Engineer: The target is a transcriptional repressor from Eubacteriales, possibly just one domain of it.

Target sequence: MNDIKDFFAASGCKMTKQRKAILEILMDSRTCLSAEEIFIKAKNINPNICLTTVYRTIELLASYRMLNKIDIGDNKYRYEINSNTHYHHIICMGCKKMFKVQGCPVPDFESSIRAQTKFKIIGHRLEVYGYCPECQGTV

Starting minibinder: MSEEEKEEIRKKLAKARKMVDELAERNKKGEKITKKELLKAFRALSKHLDEMQEFYIENGEDPIRTMMKLMILMFDYKEKNGDEDFEDENQ

Structure prediction before any mutation:
Amino acid sequence: MNDIKDFFAASGCKMTKQRKAILEILMDSRTCLSAEEIFIKAKNINPNICLTTVYRTIELLASYRMLNKIDIGDNKYRYEINSNTHYHHIICMGCKKMFKVQGCPVPDFESSIRAQTKFKIIGHRLEVYGYCPECQGTV
Amino acid sequence: MSEEEKEEIRKKLAKARKMVDELAERNKKGEKITKKELLKAFRALSKHLDEMQEFYIENGEDPIRTMMKLMILMFDYKEKNGDEDFEDENQ
């Protein structure tokens, strides 16, 4: 898949002015954003954007693995660019703050599965949930 | 894949990132960017994206972000130069 047309056709994602604004918001953000937060920011750039366009765009990008889609337990997904660097989120169930841990918290996990199954491993998803030191009053 | 092979892929992705970053800076300044330059950057980046699926990149390379930058540059090019596709018809 070396053709730009094939890349966009396979994703179903056609670049538009509204989609450009969404990408720029995601690239400028230092935090994970909900669809609603992206929509508010995008509306400042393009007042005619609707929430449906935001949802379609970010869900398509996530399905193509260009975004990480993160569930922090509050019935809303958060989105960030997939940097293809190996980190995982740790989520405090008390304050809902997200923390990053570089590398895999379970070392050798993929190597072990590869050895057992001989699968070509293309990745994994893992989020860890717990209570940060400040929220450890009742644990 | 050997660690030497992984490092070579990382170097080529870094080179592609540099190409895209330079084009993005020129675009920001309003300087002319050609279709040929955009296609060269796309081929350089896309050639190695499939290879990196076999390992994580841990040195701060950001090929997905780089690809997103390139997508924006291609859109800006089309807006400035009409509805021209980037299809590789004879290459």
């Amino acid at each position: 898949m070396n053709d730009i047309k094939d890349f966009f056709a396979a994703s179903g994602c056609k670049m538009t002015k509204q989609r450009k604004a969404i990408l720029e918001i995601l690239m400028d953000s230092r935090t994970c954003l909900s669809a609603e937060e992206i929509f508010i920011k995008a509306k400042n750039i393009n007042p005619n954007i609707c929430l449906t366009t935001v949802y379609r765009t970010i869900e398509l990008l996530a399905s193509y693995r260009m975004l990480n889609k993160i569930d922090i337990g509050d019935n809303k997904y958060r989105y960030e660019i997939n940097s293809n660097t190996h980190y995982h989120h740790i989520i405090c169930m008390g304050c809902k703050k997200m923390f990053k841990v570089q590398g895999c918290p379970v070392p050798d996990f993929e190597s072990s599965i590869r050895a057992q199954t001989k699968f070509k491993i293309i990745g994994h998803r893992l989020e860890v949930y717990g209570y940060c030191p400040e929220c450890q009053g009742t644990v | 894949m050997s660690e030497e092979e992984k490092e070579e892929i990382r170097k080529k992705l870094a080179k592609a990132r540099k190409m895209v970053d330079e084009l993005a800076e020129r675009n920001k300044k309003g300087e002319k960017i050609t279709k040929k330059e955009l296609l060269k950057a796309f081929r350089a980046l896309s050639k190695h994206l499939d290879e990196m699926q076999e390992f994580y990149i841990e040195n701060g390379e950001d090929p997905i972000r780089t690809m997103m930058k390139l997508m924006i540059l291609m859109f800006d090019y089309k807006e400035k130069n009409g509805d021209e596709d980037f299809e590789d018809e004879n290459q």

Analyst: All structures and binding changes here are computed predictions, not observations.

Engineer: Is predicted binding lower or higher after mutating the binder's isoleucine 57 to alanine, glutamate 87 to serine and aspartate 88 to glutamate?

Analyst: Neither; essentially the same, so the starting design remains the template. Loop position 57 trades a backbone hydrogen bond with target Asn84 for one with His86, a kind of bond that needs no large side chain. Positions 87 and 88 make no lasting target contact.

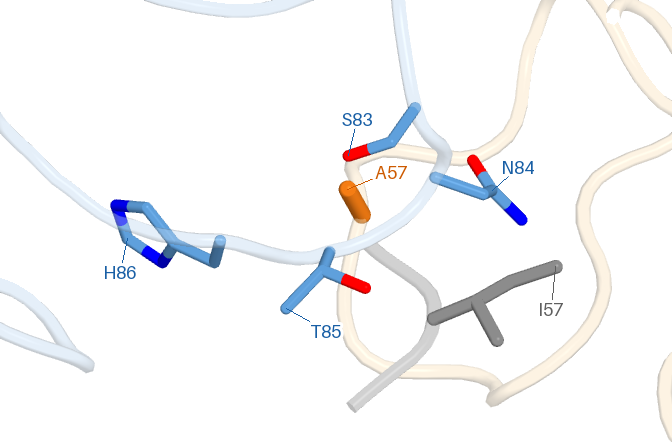
Isoleucine 57 to alanine near target Asn84 and His86, with the old side chain gray, the new one orange and target residues blue. Here and below, any dashes link polar atoms that lie close in one sampled model; the text counts only contacts that most of the models share.

Engineer: What's the predicted effect of leucine 39 to methionine, arginine 65 to tyrosine and aspartate 88 to glycine?

Analyst: Negative. Binder Tyr65 keeps arginine's packing and backbone hydrogen bond with target Met27 and adds Ile81, while the other two positions stay off the target. The contacts don't explain the drop.

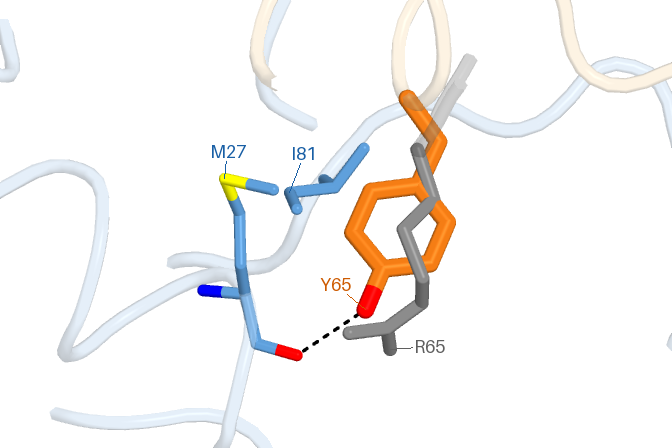
Arginine 65 to tyrosine beside target Met27 and Ile81.

Engineer: Are methionine 68 to glutamine and phenylalanine 75 to isoleucine likely to strengthen binding?

Analyst: No, they probably weaken it greatly, and no reliable complex emerges. In the template's third helix, Met68 nestles among target Leu23, Met27, Met66 and Ile81, while Phe75 lies along Met15, Thr16, Lys17 and Lys20. A polar amide plausibly suits the first, greasy site poorly, though either mutation could contribute.

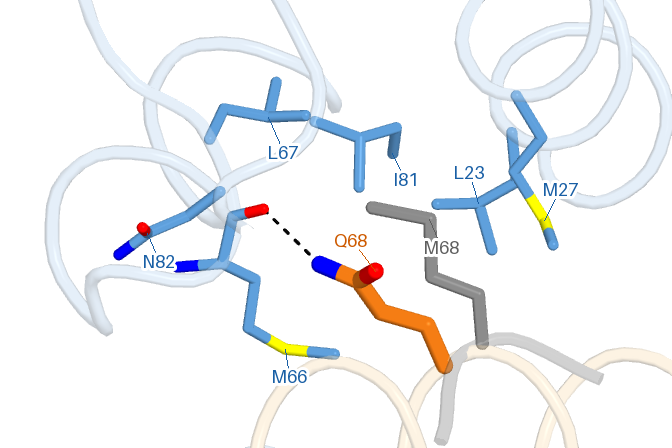
Methionine 68 to glutamine among target Leu23, Met27, Met66 and Ile81.

Engineer: Would tyrosine 56 to tryptophan, arginine 65 to lysine and phenylalanine 75 to methionine tighten or loosen the modelled grip?

Analyst: Loosen it considerably. Loop position 56 moves from target His86 to Asn82, Ser83 and Asn84, and binder Ile57 loses its backbone bond. Lys65 touches Ile81 but gives up Met27, and Met75 keeps only target Met15 and Lys20. Any of these losses may matter.

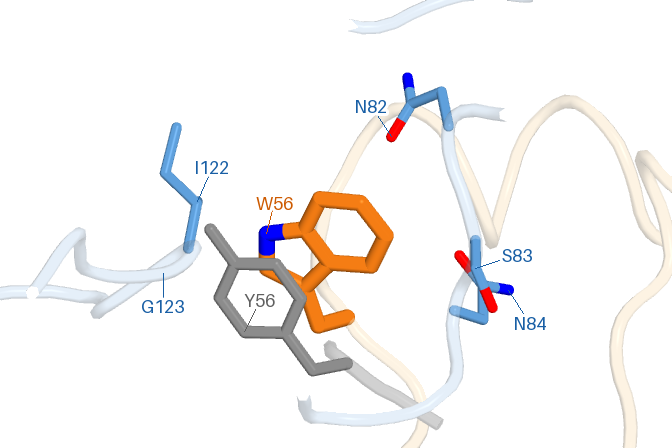
Tyrosine 56 to tryptophan near target Asn82, Ser83 and Asn84, with the old binder laid onto the new pose.

Engineer: Is a variant with isoleucine 72 to phenylalanine and glutamate 87 to serine likely to gain or lose affinity?

Analyst: Likely to lose a lot. Ile72, in the third helix, sits against target Lys20 and Leu23. The ring leaves Leu23 for Glu24 and Met27, and binder Arg65 stops packing against Met27. Since Ser87 makes no contact and was tolerated earlier, I suspect the ring's bulk.

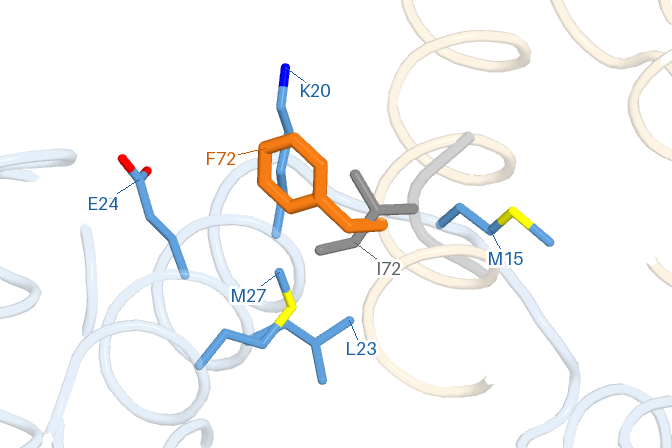
Isoleucine 72 to phenylalanine beside target Lys20, Leu23, Glu24 and Met27.

Engineer: Say whether glutamine 53 to glutamate, tyrosine 56 to phenylalanine and isoleucine 64 to methionine raise predicted binding.

Analyst: They don't; they lower it. Met64, in the third helix, keeps target Met66 but exchanges Ile81 and Asn82 for Ile4. Phe56 moves from target His86 to Asn84, binder Ile57 loses its backbone bond, and position 53 stops grazing target Arg65. Leaving Ile81 may cost something, but no mutation is isolated.

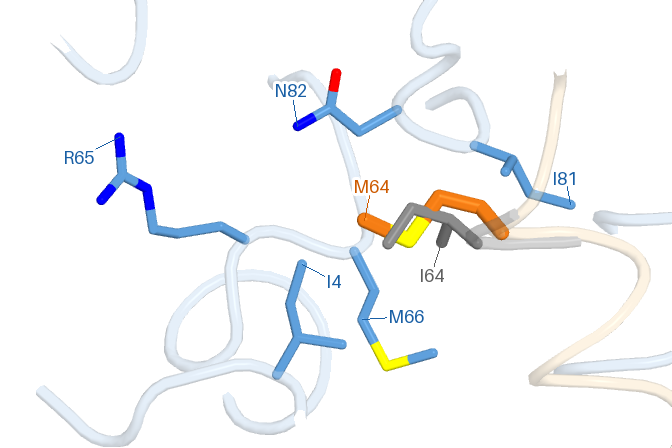
Isoleucine 64 to methionine near target Ile4, Met66, Ile81 and Asn82.

Engineer: Is modelled binding lower or higher after glutamate 61 to tyrosine, aspartate 62 to glutamate and phenylalanine 75 to tyrosine?

Analyst: Essentially the same, so the template stays. Tyr75 keeps phenylalanine's contacts and adds a hydrogen bond to target Lys17's backbone. Tyr61 meets target Asn82, and position 62 moves from Ser83 to Asn84. The pose shifts and binder Met52, Tyr56 and Ile57 lose contacts, perhaps cancelling the gains.

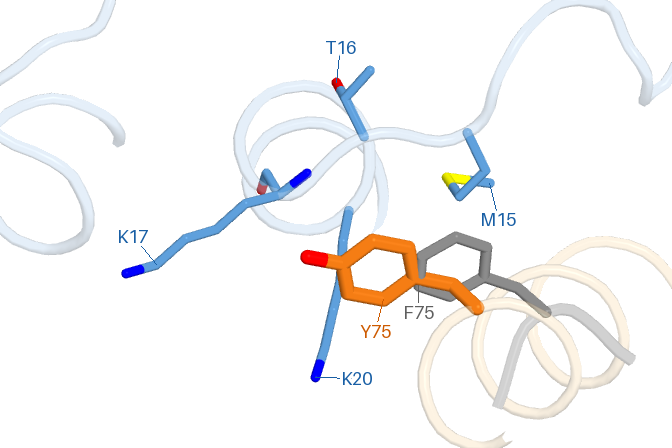
Phenylalanine 75 to tyrosine beside target Met15, Thr16, Lys17 and Lys20.

Engineer: What's the computed effect of phenylalanine 42 to tyrosine, methionine 68 to arginine and phenylalanine 75 to leucine?

Analyst: Strongly negative, with no dependable placement of the binder. Phe42 has no lasting target contact in the template. Arg68 would push a charge into methionine's hydrophobic site, which is my main suspect, though position 75 changes too.

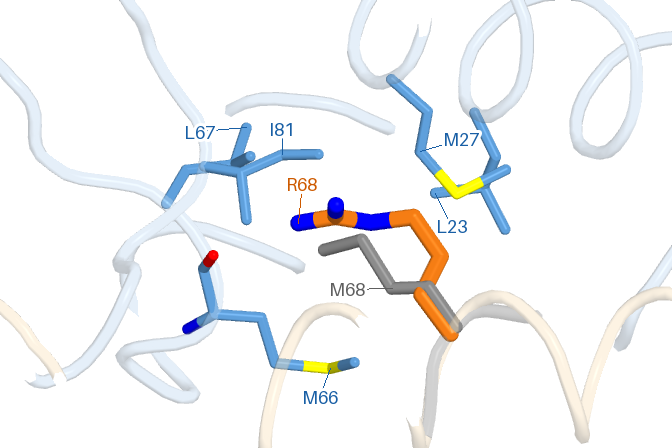
Methionine 68 to arginine among target Leu23, Met27, Met66 and Ile81, with the variant laid onto the earlier design's pose.

Engineer: Are tyrosine 56 to lysine, glutamate 61 to tyrosine and isoleucine 64 to leucine likely to strengthen binding?

Analyst: No, they probably weaken it. Neither Lys56 nor Tyr61 settles against the target, and binder Met52 and Ile57 let go of Asn84. Leu64 keeps target Asn82 and reaches Ile4 but loses Met66 and Ile81. Both replacements at 64 leave Ile81, hinting that isoleucine's shape matters.

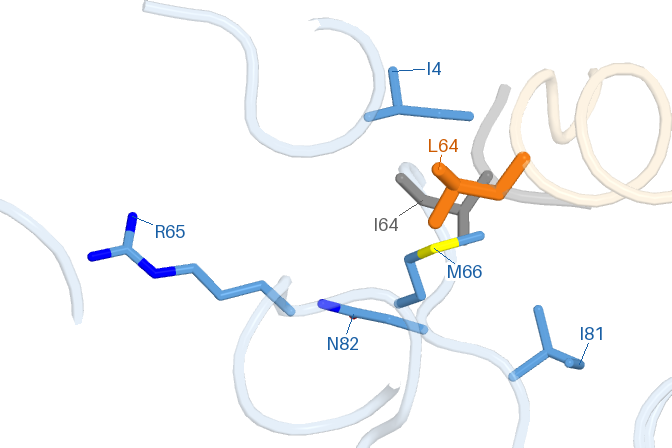
Isoleucine 64 to leucine near target Ile4, Met66, Ile81 and Asn82.

Engineer: Would leucine 39 to glutamate and tyrosine 56 to valine tighten or loosen the predicted grip?

Analyst: Neither, likely, and neither is kept. Valine rests against target His86 as tyrosine does, so a ring seems unnecessary there. Position 39, in the second helix, stays clear of the target.

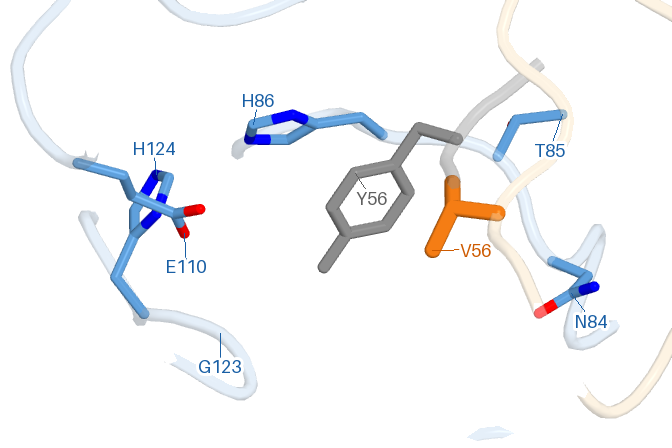
Tyrosine 56 to valine near target Asn84, Thr85 and His86.

Engineer: Is a variant with lysine 78 to glutamate and phenylalanine 86 to glutamate likely to gain or lose affinity?

Analyst: Likely neither; affinity probably holds, and the template stays. Neither position contacts the target steadily, before or after. The pose does shift, with binder Phe75 trading target Met15 for Phe8 and Arg19.

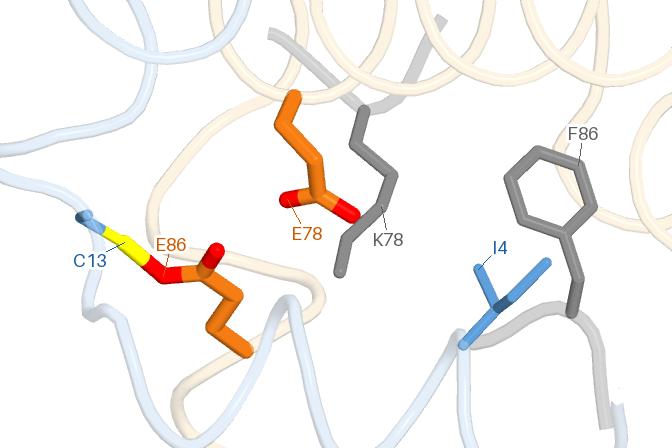
Lysine 78 to glutamate and phenylalanine 86 to glutamate, shown with target Ile4 and Cys13.

Engineer: Say whether tyrosine 56 to asparagine, aspartate 62 to alanine and glutamate 87 to serine raise predicted binding.

Analyst: They do, and this variant becomes the template. Position 56 leaves target His86 and only brushes Asn84, position 62 releases Ser83, and Ser87 makes no contact. However, binder Gly60 gains a backbone-to-backbone hydrogen bond with target Ser83, as Ile57 loses its own with Asn84, and Glu61 meets Ile81. Smaller side chains may let the loop settle differently, though credit can't be divided.

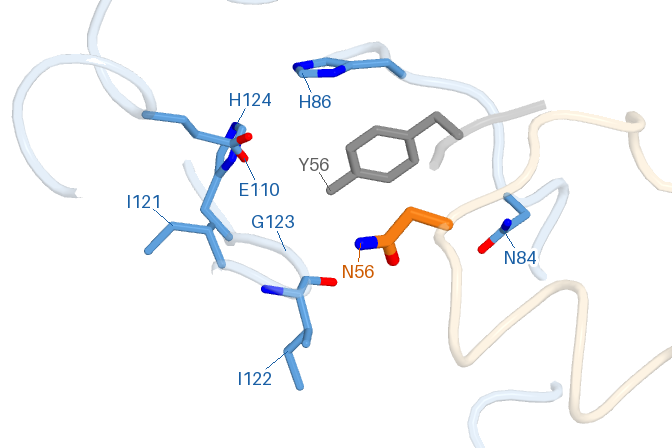
Tyrosine 56 to asparagine near target Asn84 and His86.

Engineer: Is predicted binding lower or higher after leucine 49 to isoleucine and isoleucine 72 to aspartate?

Analyst: Much lower, and no credible complex forms. Leu49, in the second helix, touches target Ile4 in the template. Its replacement is conservative, whereas Asp72 would put a charge against target Leu23 and near Glu24, the likelier problem.

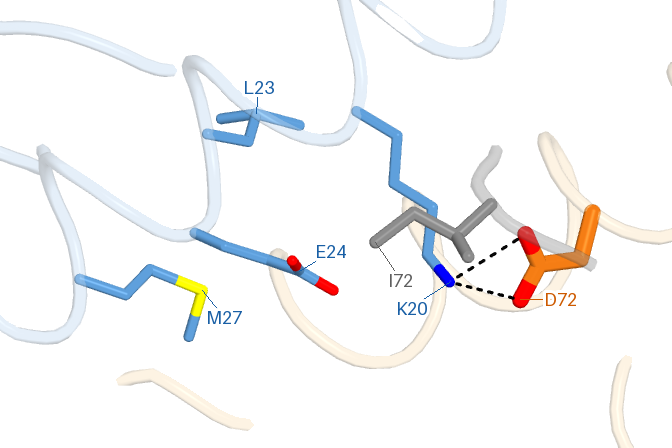
Isoleucine 72 to aspartate beside target Lys20, Leu23 and Glu24.

Engineer: What's the modelled effect of asparagine 56 to arginine, isoleucine 57 to lysine and isoleucine 72 to leucine?

Analyst: Strongly negative. Leu72 keeps target Lys20 and Leu23 and adds Glu24. The loop changes more: Arg56 finds no partner, Lys57 leaves target Asn84 to graze Ile121 through Gly123, and binder Gly60 loses its Ser83 bond. That suggests a disrupted loop, without clearing leucine.

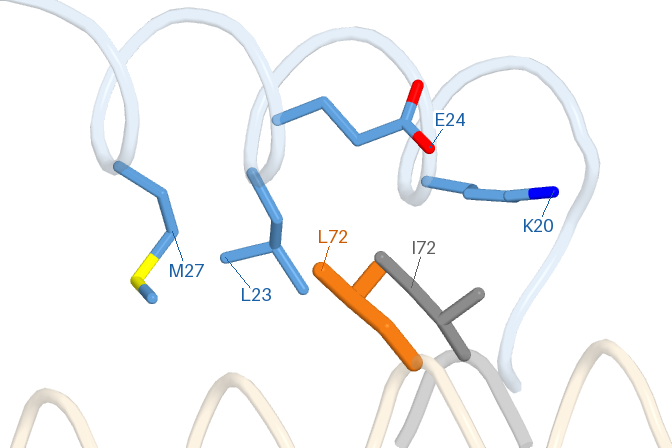
Isoleucine 72 to leucine beside target Lys20, Leu23 and Glu24.

Engineer: Are leucine 49 to tyrosine, asparagine 56 to aspartate and isoleucine 72 to aspartate likely to strengthen binding?

Analyst: No, they probably weaken it severely, leaving no trustworthy pose. Tyr49 would add bulk by target Ile4, and Asp56 a charge by Asn84. Asp72 again looks suspect, but both variants carrying it also change position 49.

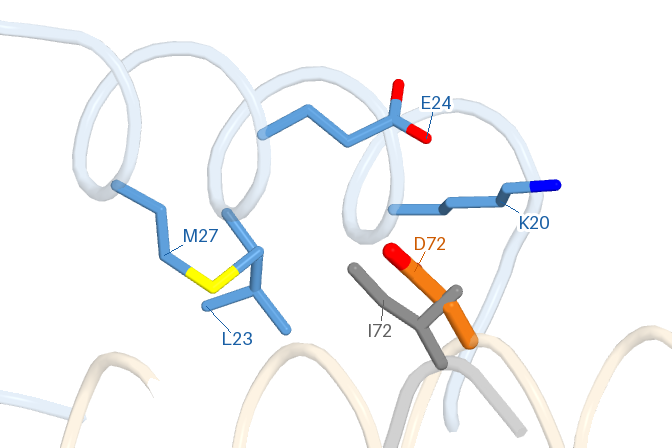
Isoleucine 72 to aspartate near target Lys20, Leu23 and Glu24, with the variant laid onto the earlier design's pose.

Engineer: Would glutamate 54 to glutamine and arginine 65 to asparagine tighten or loosen the computed grip?

Analyst: Loosen it sharply. Position 54 has no lasting contact in either design. Binder Arg65 lies against target Met27 and Ile81 and hydrogen-bonds to Met27's backbone, while asparagine, probably too short, merely skims both. The pose shifts, and binder Gly60 loses its Ser83 bond.

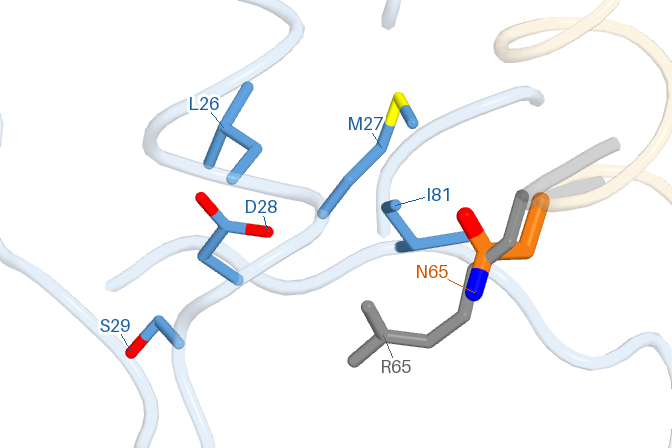
Arginine 65 to asparagine beside target Met27 and Ile81.

Engineer: Is a variant with glutamine 53 to glutamate, glutamate 58 to tyrosine and isoleucine 72 to threonine likely to gain or lose affinity?

Analyst: Likely to lose it. Position 53 exchanges target Ile4 and its hydrogen bonds with target Arg65 for Met1 and Asn2. Position 58 stays on Thr85. Thr72 still meets target Lys20 and Leu23 but offers less hydrophobic surface, and binder Met71 loses Leu23. Either the lost bonds or the thinner packing could be responsible.

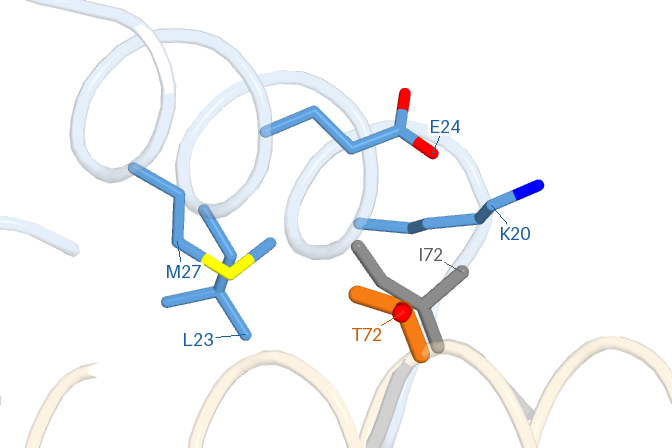
Isoleucine 72 to threonine beside target Lys20 and Leu23.

Engineer: Say whether asparagine 59 to methionine and phenylalanine 75 to leucine raise predicted binding.

Analyst: They do, giving a new template. Asn59 only grazed target Ser83 and Asn84; Met59 packs against both and forms a backbone bond with Ser83. The pose shifts, and Leu75 keeps target Thr16 and Lys20 while exchanging Met15 and Lys17 for Phe7, Phe8 and Arg19. Those rings should suit leucine, though either mutation could drive the gain. Leucine's earlier poor showing therefore points more toward Arg68.

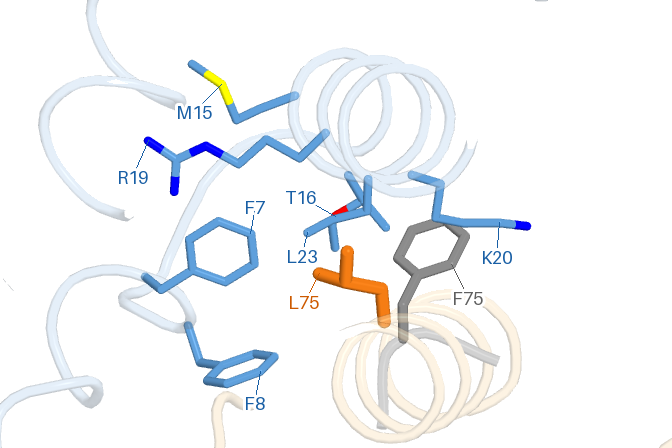
Phenylalanine 75 to leucine among target Phe7, Phe8, Thr16, Arg19 and Lys20.

Engineer: Is modelled binding lower or higher after arginine 17 to isoleucine, lysine 36 to glutamate and glutamate 58 to proline?

Analyst: Neither; essentially the same, so the template stands. Positions 17 and 36 stay off the target. Pro58 only skims target Ser83 through Thr85, where glutamate rested on Thr85, and binder Ser46 and Asp50 release Met1. These contacts appear dispensable.

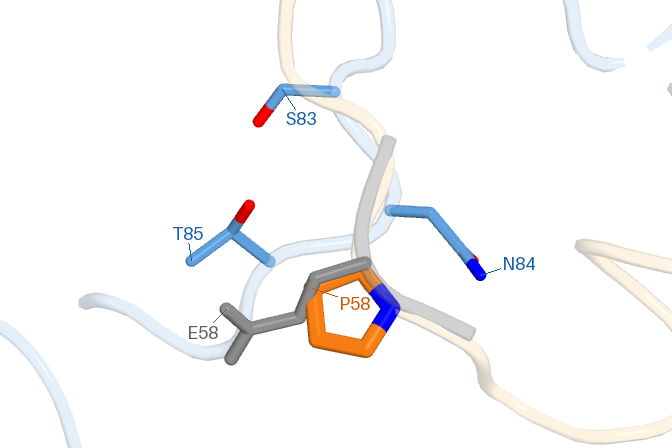
Glutamate 58 to proline near target Ser83, Asn84 and Thr85.

Engineer: Which design is best overall?

Analyst: The current template, which carries Asn56, Met59, Ala62, Leu75 and Ser87. It is predicted to bind far better than the start, with a confidently modelled interface.

Final sequence: MSEEEKEEIRKKLAKARKMVDELAERNKKGEKITKKELLKAFRALSKHLDEMQEFNIEMGEAPIRTMMKLMILMLDYKEKNGDEDFSDENQ

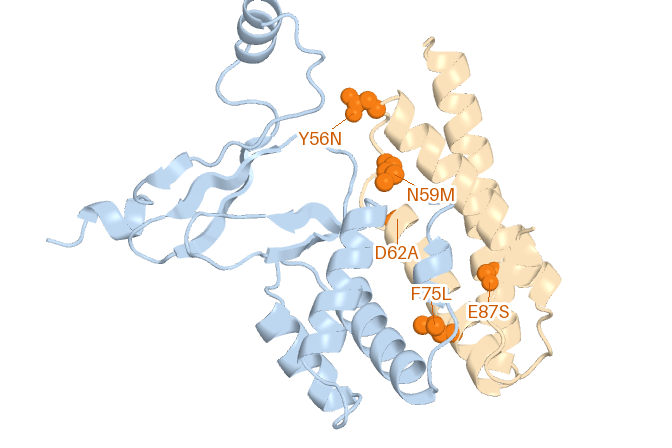
The final complex, with the target pale blue, the binder pale orange and side chains that differ from the start as orange spheres.

Engineer: What does this target want from a binder?

Analyst: The predictions favor a hydrophobic face on the binder's third helix: Ile64 against target Met66 and Ile81, Met68 among Leu23, Leu26, Met27, Met66 and Ile81, Met71 and Leu75 against Phe7 and Phe8, and Ile72 on Leu23. At its edges, they favor the long binder Arg65 reaching target Met27's backbone, and the acidic Asp76 and Glu79 pairing with Lys20. They also favor a loop whose backbone bonds to target Ser83 through Met59 and Gly60, with the modestly sized Asn56 and Ala62 nearby.

They disfavor polar or charged residues at binder positions 68 and 72, a ring at 72, a short side chain at 65, and changes that pull position 64 off target Ile81. Because every variant combines mutations, each of these preferences is an inference.